Nanobody mutations at the surface of a HigA-family antidote protein

The surface covered by the binder is a patch of helices and connecting loops, rich in phenylalanine and bordered by basic residues, on the HigA-family addiction module antidote protein of Silvanigrella aquatica. The binder is a 126-residue nanobody, numbered sequentially rather than by an antibody scheme. All structures and binding outcomes here are computed, not measured.

Target sequence: MYKSETFISMPTSGWEVNVKPVSPGEILQEEFLKPFRMSQSQLAKILSCDVKTINKICNGRSSITARTALGFAKVFGTSPEFWLQLQIATDLWAERNREEKIA

Starting nanobody: QVQLVESGGGLVQAGGSLRLSCAASGRGFRIHIVGWFRQAPGKEREIVGAIIMSDDSTYYADSVRGRVTISRDYAQNTVYLQMNSLKPEDTAVYYCAALASRISGGYSPEDFKTYWGQGTQVTVSS

Backbone model:
Amino acid sequence: MYKSETFISMPTSGWEVNVKPVSPGEILQEEFLKPFRMSQSQLAKILSCDVKTINKICNGRSSITARTALGFAKVFGTSPEFWLQLQIATDLWAERNREEKIA
Amino acid sequence: QVQLVESGGGLVQAGGSLRLSCAASGRGFRIHIVGWFRQAPGKEREIVGAIIMSDDSTYYADSVRGRVTISRDYAQNTVYLQMNSLKPEDTAVYYCAALASRISGGYSPEDFKTYWGQGTQVTVSS
């Protein structure tokens, strides 16, 4: 989503871009696993973790933890902060747009 | 940007051995993973194994476990695939692939890219 979700934000009197950020799971799947032809199961074996952990991250059902961020950093050559910052953006967007704010 | 050249393929009899080489070049890039893949006629490209450049840990597919070893030569920027006890089923075009980023980059997903070599043929006769 890093390509299709950019557009201009305007002040309160105009219009704002409230763009849902690309999740760390989407980045993992689309920018790392798919291009390298690595499956979730293969990554899990490399990391010595349960494939369900990787699957939940890719599906957005689990957050990146410090442990998984360090693991992904070691495997893919990113920083751990690379993954955690994507998670922070996702979490903040979700909270800002939560229906409960109406109550 | 990153160029990968495989070599070492050829014709070998069943039970024999071959060592494939993947030579990487490209100024200003850091390689994070090198993987070996193979594609037999009419089949999908499949992973054989990979080496994680940060700690030299290796992964091997179940179909080749125990028969292959991946190693690297730091001085020549080369990754090897040693294949032993070769079977006719190992006949395929073998490719290396690298996940890499610019040395000055790595801050955004766009800084990471996968590069593929052109492949080298391995043929195992009975």

Each design is compared with the parent sequence, meaning the best design up to that point. Mutations are always in the nanobody.

Design 1. D to N at position 55 (CDR2) and L to M at position 99 (CDR3) make predicted binding far weaker. In the parent, D55 forms a salt bridge with target K74, and L99 lies against target F32, F36 and F76. Asparagine removes the charge, while methionine puts a more flexible chain among the aromatic rings. The variant has no reliably modelled pose, and the effects of the two mutations cannot be separated.

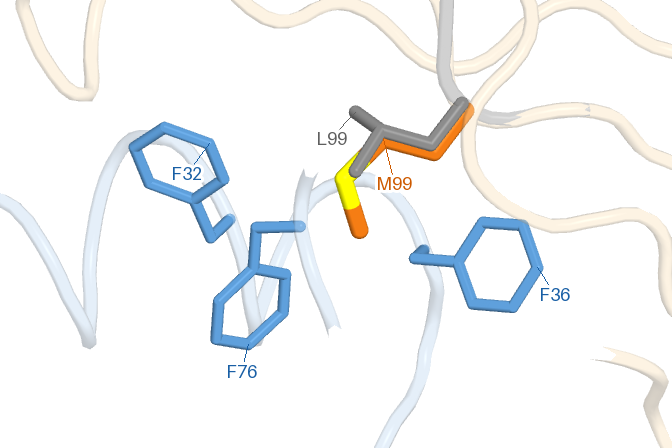
L to M at position 99, overlaid on the parent pose near target F32, F36 and F76, with the old side chain gray, the new one orange and target residues blue. Only one of the repeated predictions is pictured each time, with dashes for its possible hydrogen bonds; the text counts only contacts that most of the models share.

Design 2. With H to N at position 32 and G to D at position 35, both in CDR1, computed binding goes down sharply. The parent's H32 rests on target F76 and G77, and its G35 only grazes target F36. Asparagine gives up the ring, and aspartate adds bulk and charge beside a nonpolar residue. Either could be responsible, and no dependable pose emerges to distinguish them.

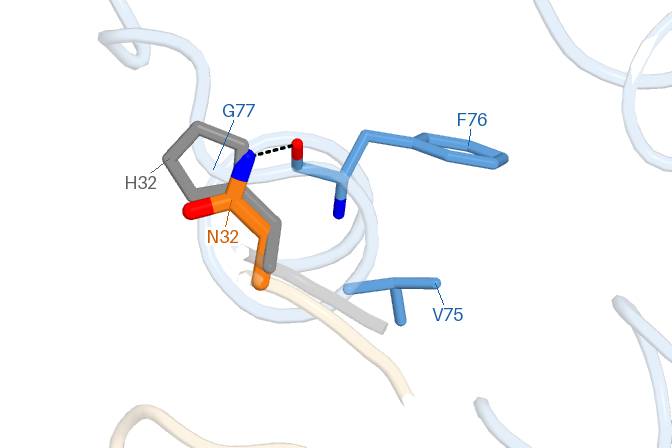
H to N at position 32, with target V75, F76 and G77.

Design 3. H to Q at position 32 is predicted to impair binding severely. Glutamine has about the reach and polarity of histidine, yet the complex can no longer be modelled with confidence. This suggests that the flat ring is what suits target F76 and G77.

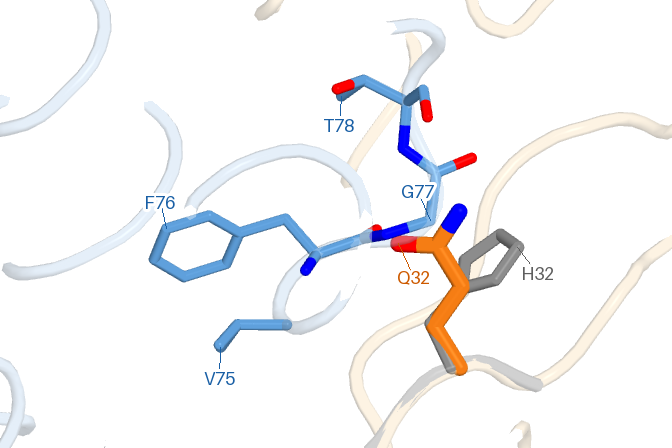
H to Q at position 32, overlaid on the parent pose near target V75, F76, G77 and T78.

Design 4. For I to P at position 103 with E to R at position 110, both in CDR3, predicted affinity is much lower. Neither parent residue touches the target consistently, and the variant's placement is uncertain, so contacts offer no explanation. Proline restricts the backbone and arginine reverses a charge, either of which might disturb the loop.

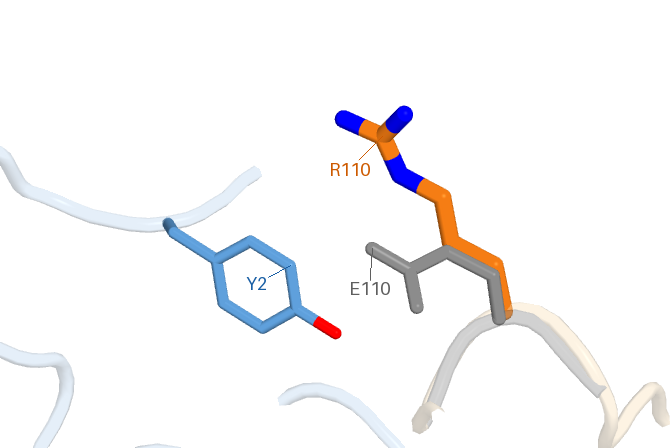
E to R at position 110, with target Y2.

Design 5. The predicted effect of E to F at position 110 is strongly negative. The exchange replaces an acid with a hydrophobic ring, and no reliable pose results. Because the parent's E110 has no stable target contact to lose, the interface does not account for this outcome.

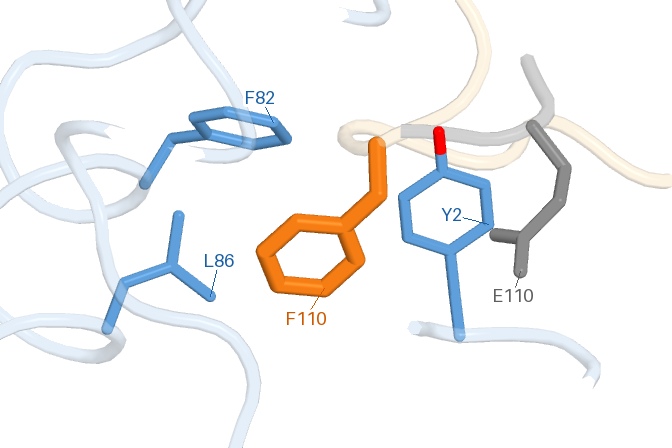
E to F at position 110, overlaid on the parent pose near target Y2, F82 and L86.

Design 6. Y to R at position 59 (CDR2) and L to F at position 99 bring computed binding down steeply. The parent's Y59 lies across target Q42, K45 and I46, so an arginine there would place positive charge near a lysine. At position 99, phenylalanine may be too bulky for the space beside target F32, F36 and F76. Both explanations are tentative, since the mutations come together and the pose is unresolved.

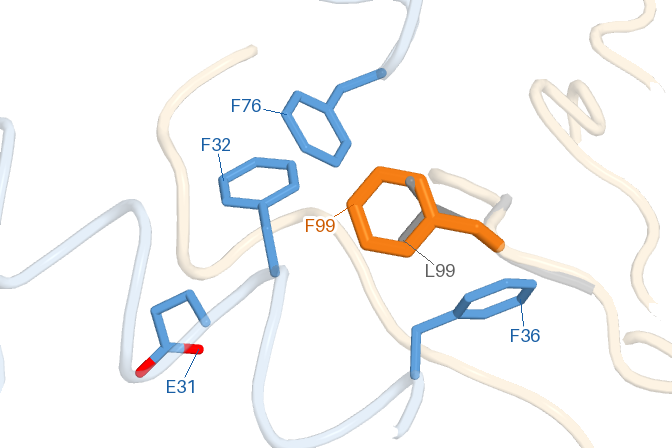
L to F at position 99, overlaid on the parent pose near target E31, F32, F36 and F76.

Design 7. After S to D at position 54 (CDR2), predicted binding is much weaker. The parent's serine forms a hydrogen bond with the backbone of target K74, while the variant has no trustworthy pose. Aspartate is larger and cannot ordinarily donate a hydrogen bond, so it may fit poorly against that backbone despite the nearby lysine charge.

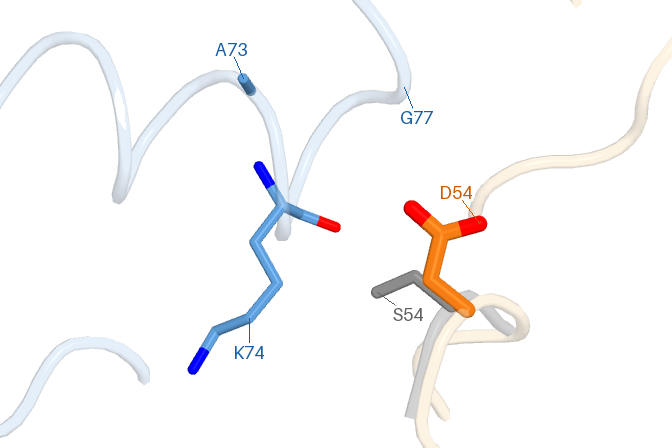
S to D at position 54, overlaid on the parent pose near target A73, K74 and G77.

Design 8. H to R at position 32 gives a far lower predicted affinity. A long, charged chain replaces the ring that meets target F76 and G77, and the binder is no longer placed with confidence. Together with design 3, this points to a preference for the compact shape of histidine over flexible polar chains.

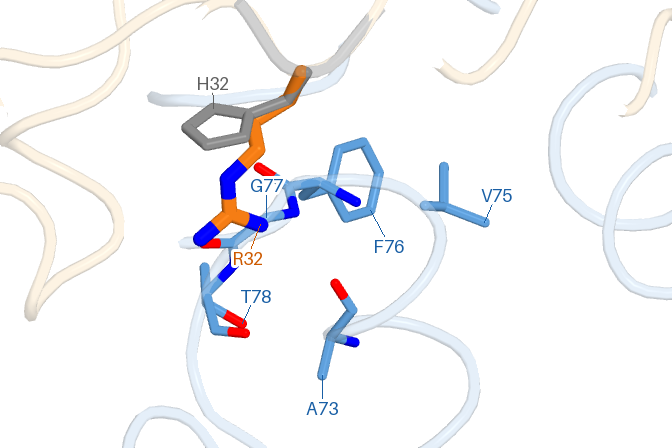
H to R at position 32, overlaid on the parent pose near target V75, F76 and G77.

Design 9. Combining I to E at position 33 (CDR1) with Y to L at position 107 (CDR3) has a large negative predicted effect. The parent's I33 sits against target F36, V75 and F76, whereas its Y107 just brushes target F82. Burying a carboxylate among nonpolar groups is costly and is a plausible cause. However, neither mutation is isolated, and no credible pose is available.

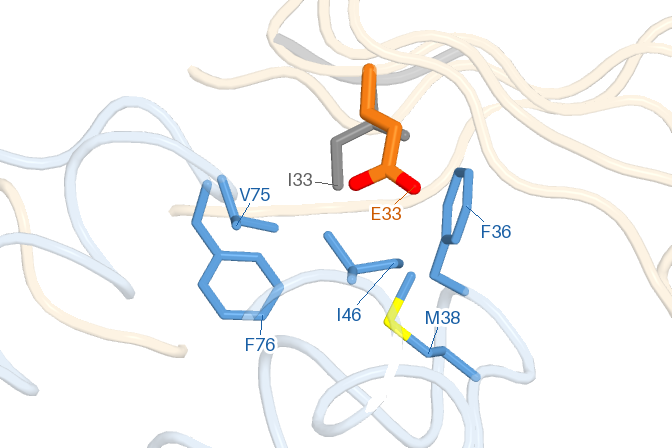
I to E at position 33, overlaid on the parent pose near target F36, V75 and F76.

Design 10. D to H at position 55 and L to V at position 99 are predicted to impair binding greatly. Histidine lacks the negative charge that pairs with target K74, and the shorter valine may fail to reach target F32, F36 and F76. The pose is again undetermined. Every replacement of binder L99 so far has fared badly, though always alongside another mutation.

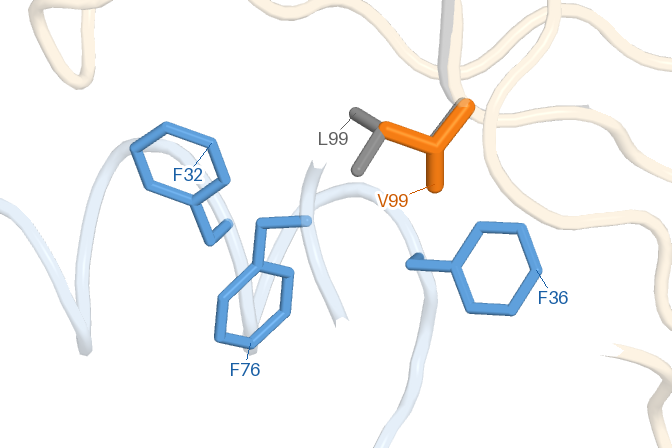
L to V at position 99, overlaid on the parent pose near target F32, F36 and F76.

Design 11. Computed binding goes far down with I to H at position 52 (CDR2). The parent's isoleucine makes hydrophobic contact with target I46 and V75. The variant adopts a different pose, in which histidine lies against target K20 and forms a hydrogen bond with its backbone. A polar ring appears ill suited to the original nonpolar site, and the new contacts do not compensate.

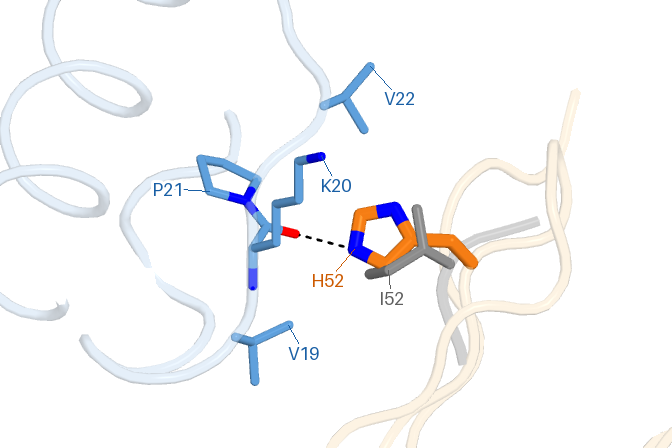
I to H at position 52, with the parent overlaid on the variant's pose near target V19, K20, P21 and V22.

Design 12. When Y to L at position 107 accompanies P to A at position 109 (CDR3), predicted affinity is far lower. The parent's P109 fits against target I27 and F82, while its Y107 has only a marginal contact with that phenylalanine. Alanine offers less surface and less backbone restraint than proline. With no reliable pose and a simultaneous mutation, its share of the loss is unknown.

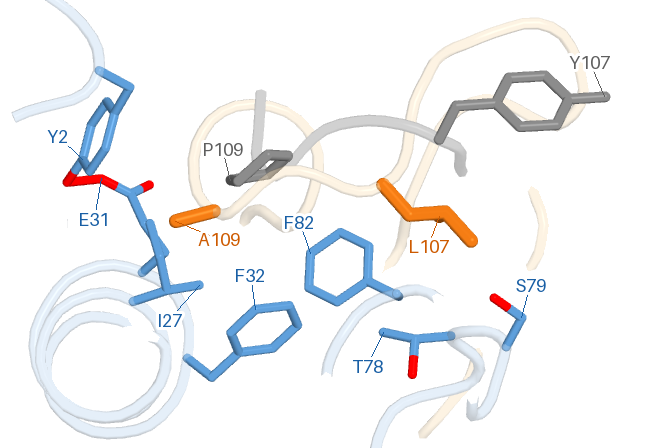
Y to L at position 107 and P to A at position 109, overlaid on the parent pose near target I27, F32, S79 and F82.

Design 13. With Y to D at position 107 and T to V at position 114 (CDR3), predicted binding is stronger. Where the tyrosine only skimmed target F82, aspartate packs against it and forms a hydrogen bond with target S79. Valine keeps the threonine's contacts with target P35 and F36 but replaces a hydroxyl with a methyl group, which suits those nonpolar partners. Either mutation or both may supply the gain. This design becomes the parent sequence.

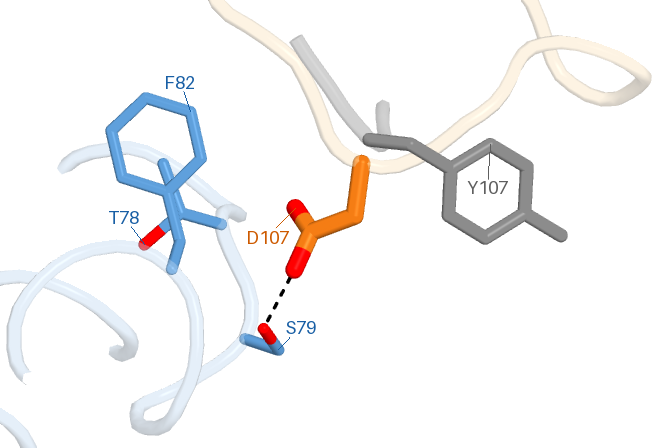
Y to D at position 107, with target T78, S79 and F82.

Design 14. I to L at position 33 is predicted to improve binding. Leucine meets the same target residues, F36, V75 and F76, but branches farther from the backbone. Around it, binder I52 trades target I46 for K74, binder W116 gains contact with target F36, and binder S54 loses its hydrogen bond to the target K74 backbone. The gain probably reflects a better fit of shape, with some resettling of the interface. The mutation is carried forward into the parent sequence.

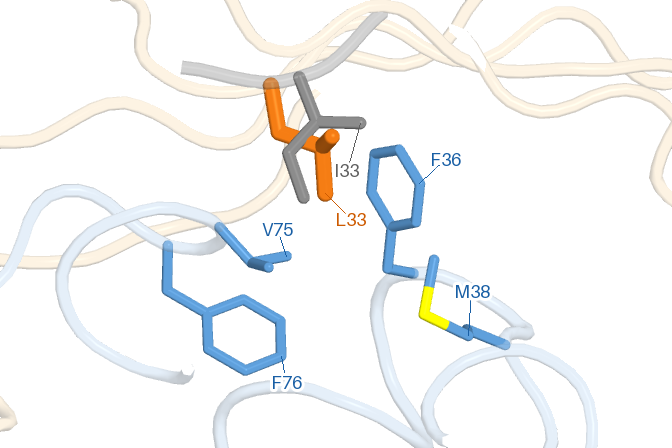
I to L at position 33, with target F36, M38, V75 and F76.

Design 15. L to F at position 33 makes computed binding go down substantially. The ring keeps target F36 and V75 and reaches M38 and I46, but loses F76. Binder F37 also parts from target R37, and binder Y59 from target Q42. Phenylalanine seems too large for this site, disturbing its neighbours even as it finds new partners.

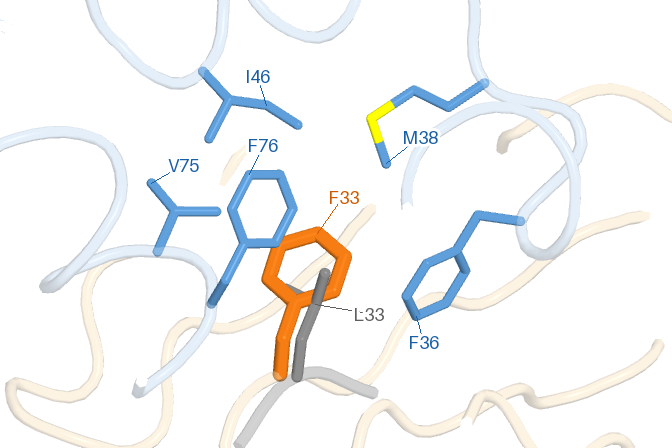
L to F at position 33, with target F36, M38, I46, V75 and F76.

Design 16. D to G at position 55 leaves predicted affinity about the same. The salt bridge with target K74 disappears, glycine makes no lasting contact, and binder L33 loses target V75. The bridge therefore seems to contribute little in this parent, which is retained. That casts suspicion on the position 99 mutations in designs 1 and 10, although those used another parent and other residues at position 55.

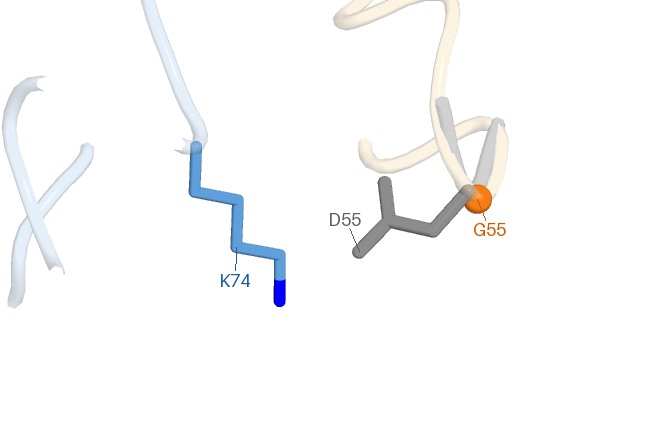
D to G at position 55, with target K74.

Design 17. L to I at position 33 together with E to R at position 110 has a negative predicted effect. Isoleucine still meets target F36, V75 and F76, and binder I52 and S54 return to their earlier contacts. In the current parent, E110 touches target Y2, a contact that arginine does not keep. Binder I47 also loses target Q42, and binder F112 loses target F82. Reversing design 14 could explain the decline, so the arginine's role remains unclear.

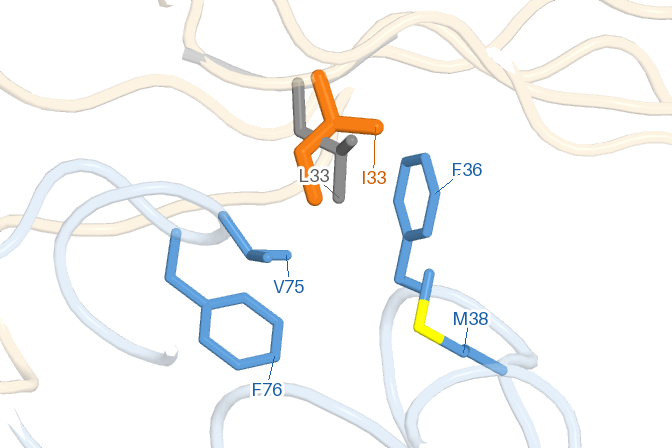
L to I at position 33, with target F36, M38, V75 and F76.

Design 18. For E to Y at position 110, computed binding is essentially unchanged. Tyrosine gives up the contact with target Y2, and binder I47, F112 and W116 lose target Q42, F82 and F36, respectively. These contacts appear dispensable here, and the parent sequence stays. The contacts do not show why tyrosine is tolerated when phenylalanine, in the starting sequence, was not.

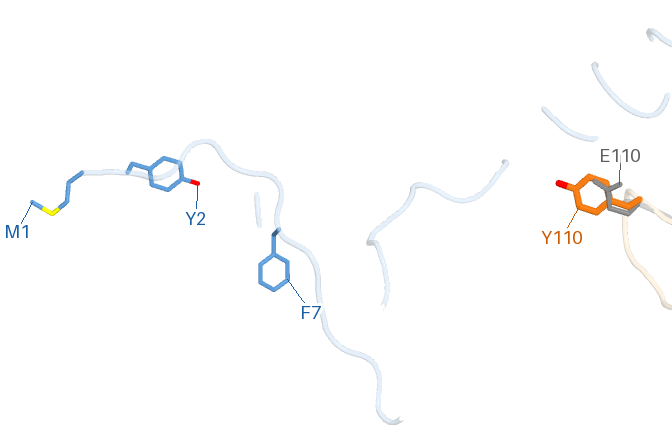
E to Y at position 110, with target M1, Y2 and F7.

Design 19. V to R at position 114 leads to much weaker predicted binding. Arginine stays against target P35 and adds a hydrogen bond to the target E31 backbone, but loses the valine's contact with target F36. Binder W116 also loses its hydrogen bond to the target P35 backbone, and binder L33 slips off target V75. A short, branched side chain seems to serve this site better than a long, charged one.

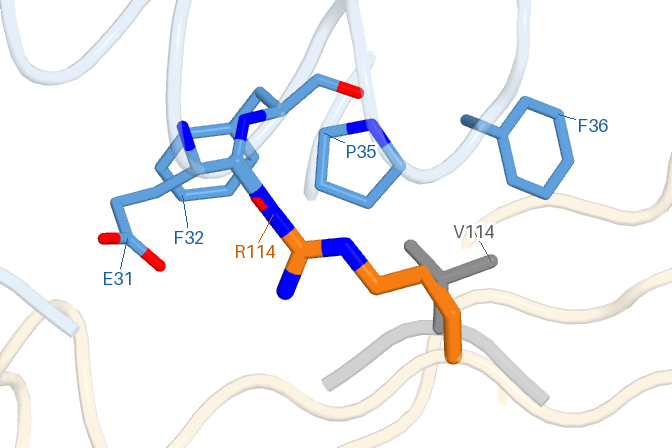
V to R at position 114, with target E31, F32, P35 and F36.

The best design overall is design 14, which carries I to L at position 33, Y to D at position 107 and T to V at position 114. Its predicted binding is much stronger than that of the starting nanobody, and its interface is modelled with confidence.

Final nanobody: QVQLVESGGGLVQAGGSLRLSCAASGRGFRIHLVGWFRQAPGKEREIVGAIIMSDDSTYYADSVRGRVTISRDYAQNTVYLQMNSLKPEDTAVYYCAALASRISGGDSPEDFKVYWGQGTQVTVSS

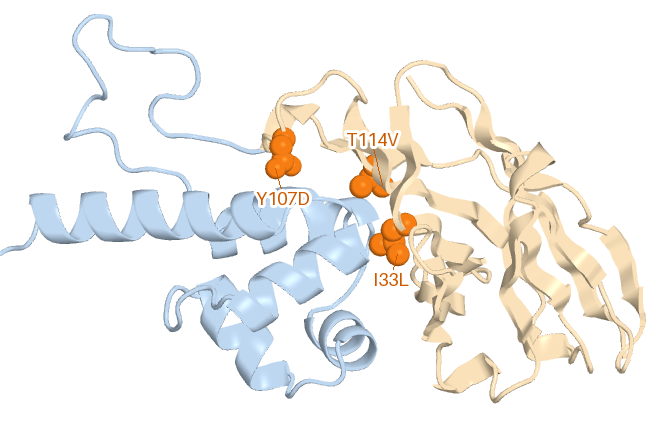
The whole final complex, with the target pale blue, the binder pale orange and the side chains that differ from the start shown as orange spheres.

For this target, the predictions favor closely fitted nonpolar side chains against F32, F36, V75 and F76. Binder position 33 does best with leucine, ahead of isoleucine and well ahead of phenylalanine. Isoleucine at binder position 52, histidine at 32 and serine at 54 each outperform the replacements tested singly. Binder Y59, L99 and P109 also look worth keeping, although they were changed only in paired mutations. Toward the edges, the favored combination is aspartate at position 107, hydrogen-bonded to target S79, and valine at position 114, against target P35 and F36.

The binder's salt bridge from position 55 and its contact from position 110 appear optional in the final sequence, though not every replacement there is necessarily tolerated. The predictions disfavor extra bulk, polar rings or charge in the hydrophobic centre, flexible polar chains at position 32, aspartate at position 54 and arginine at position 114. A new hydrogen bond is not expected to help if it costs the packing around target F36 and V75.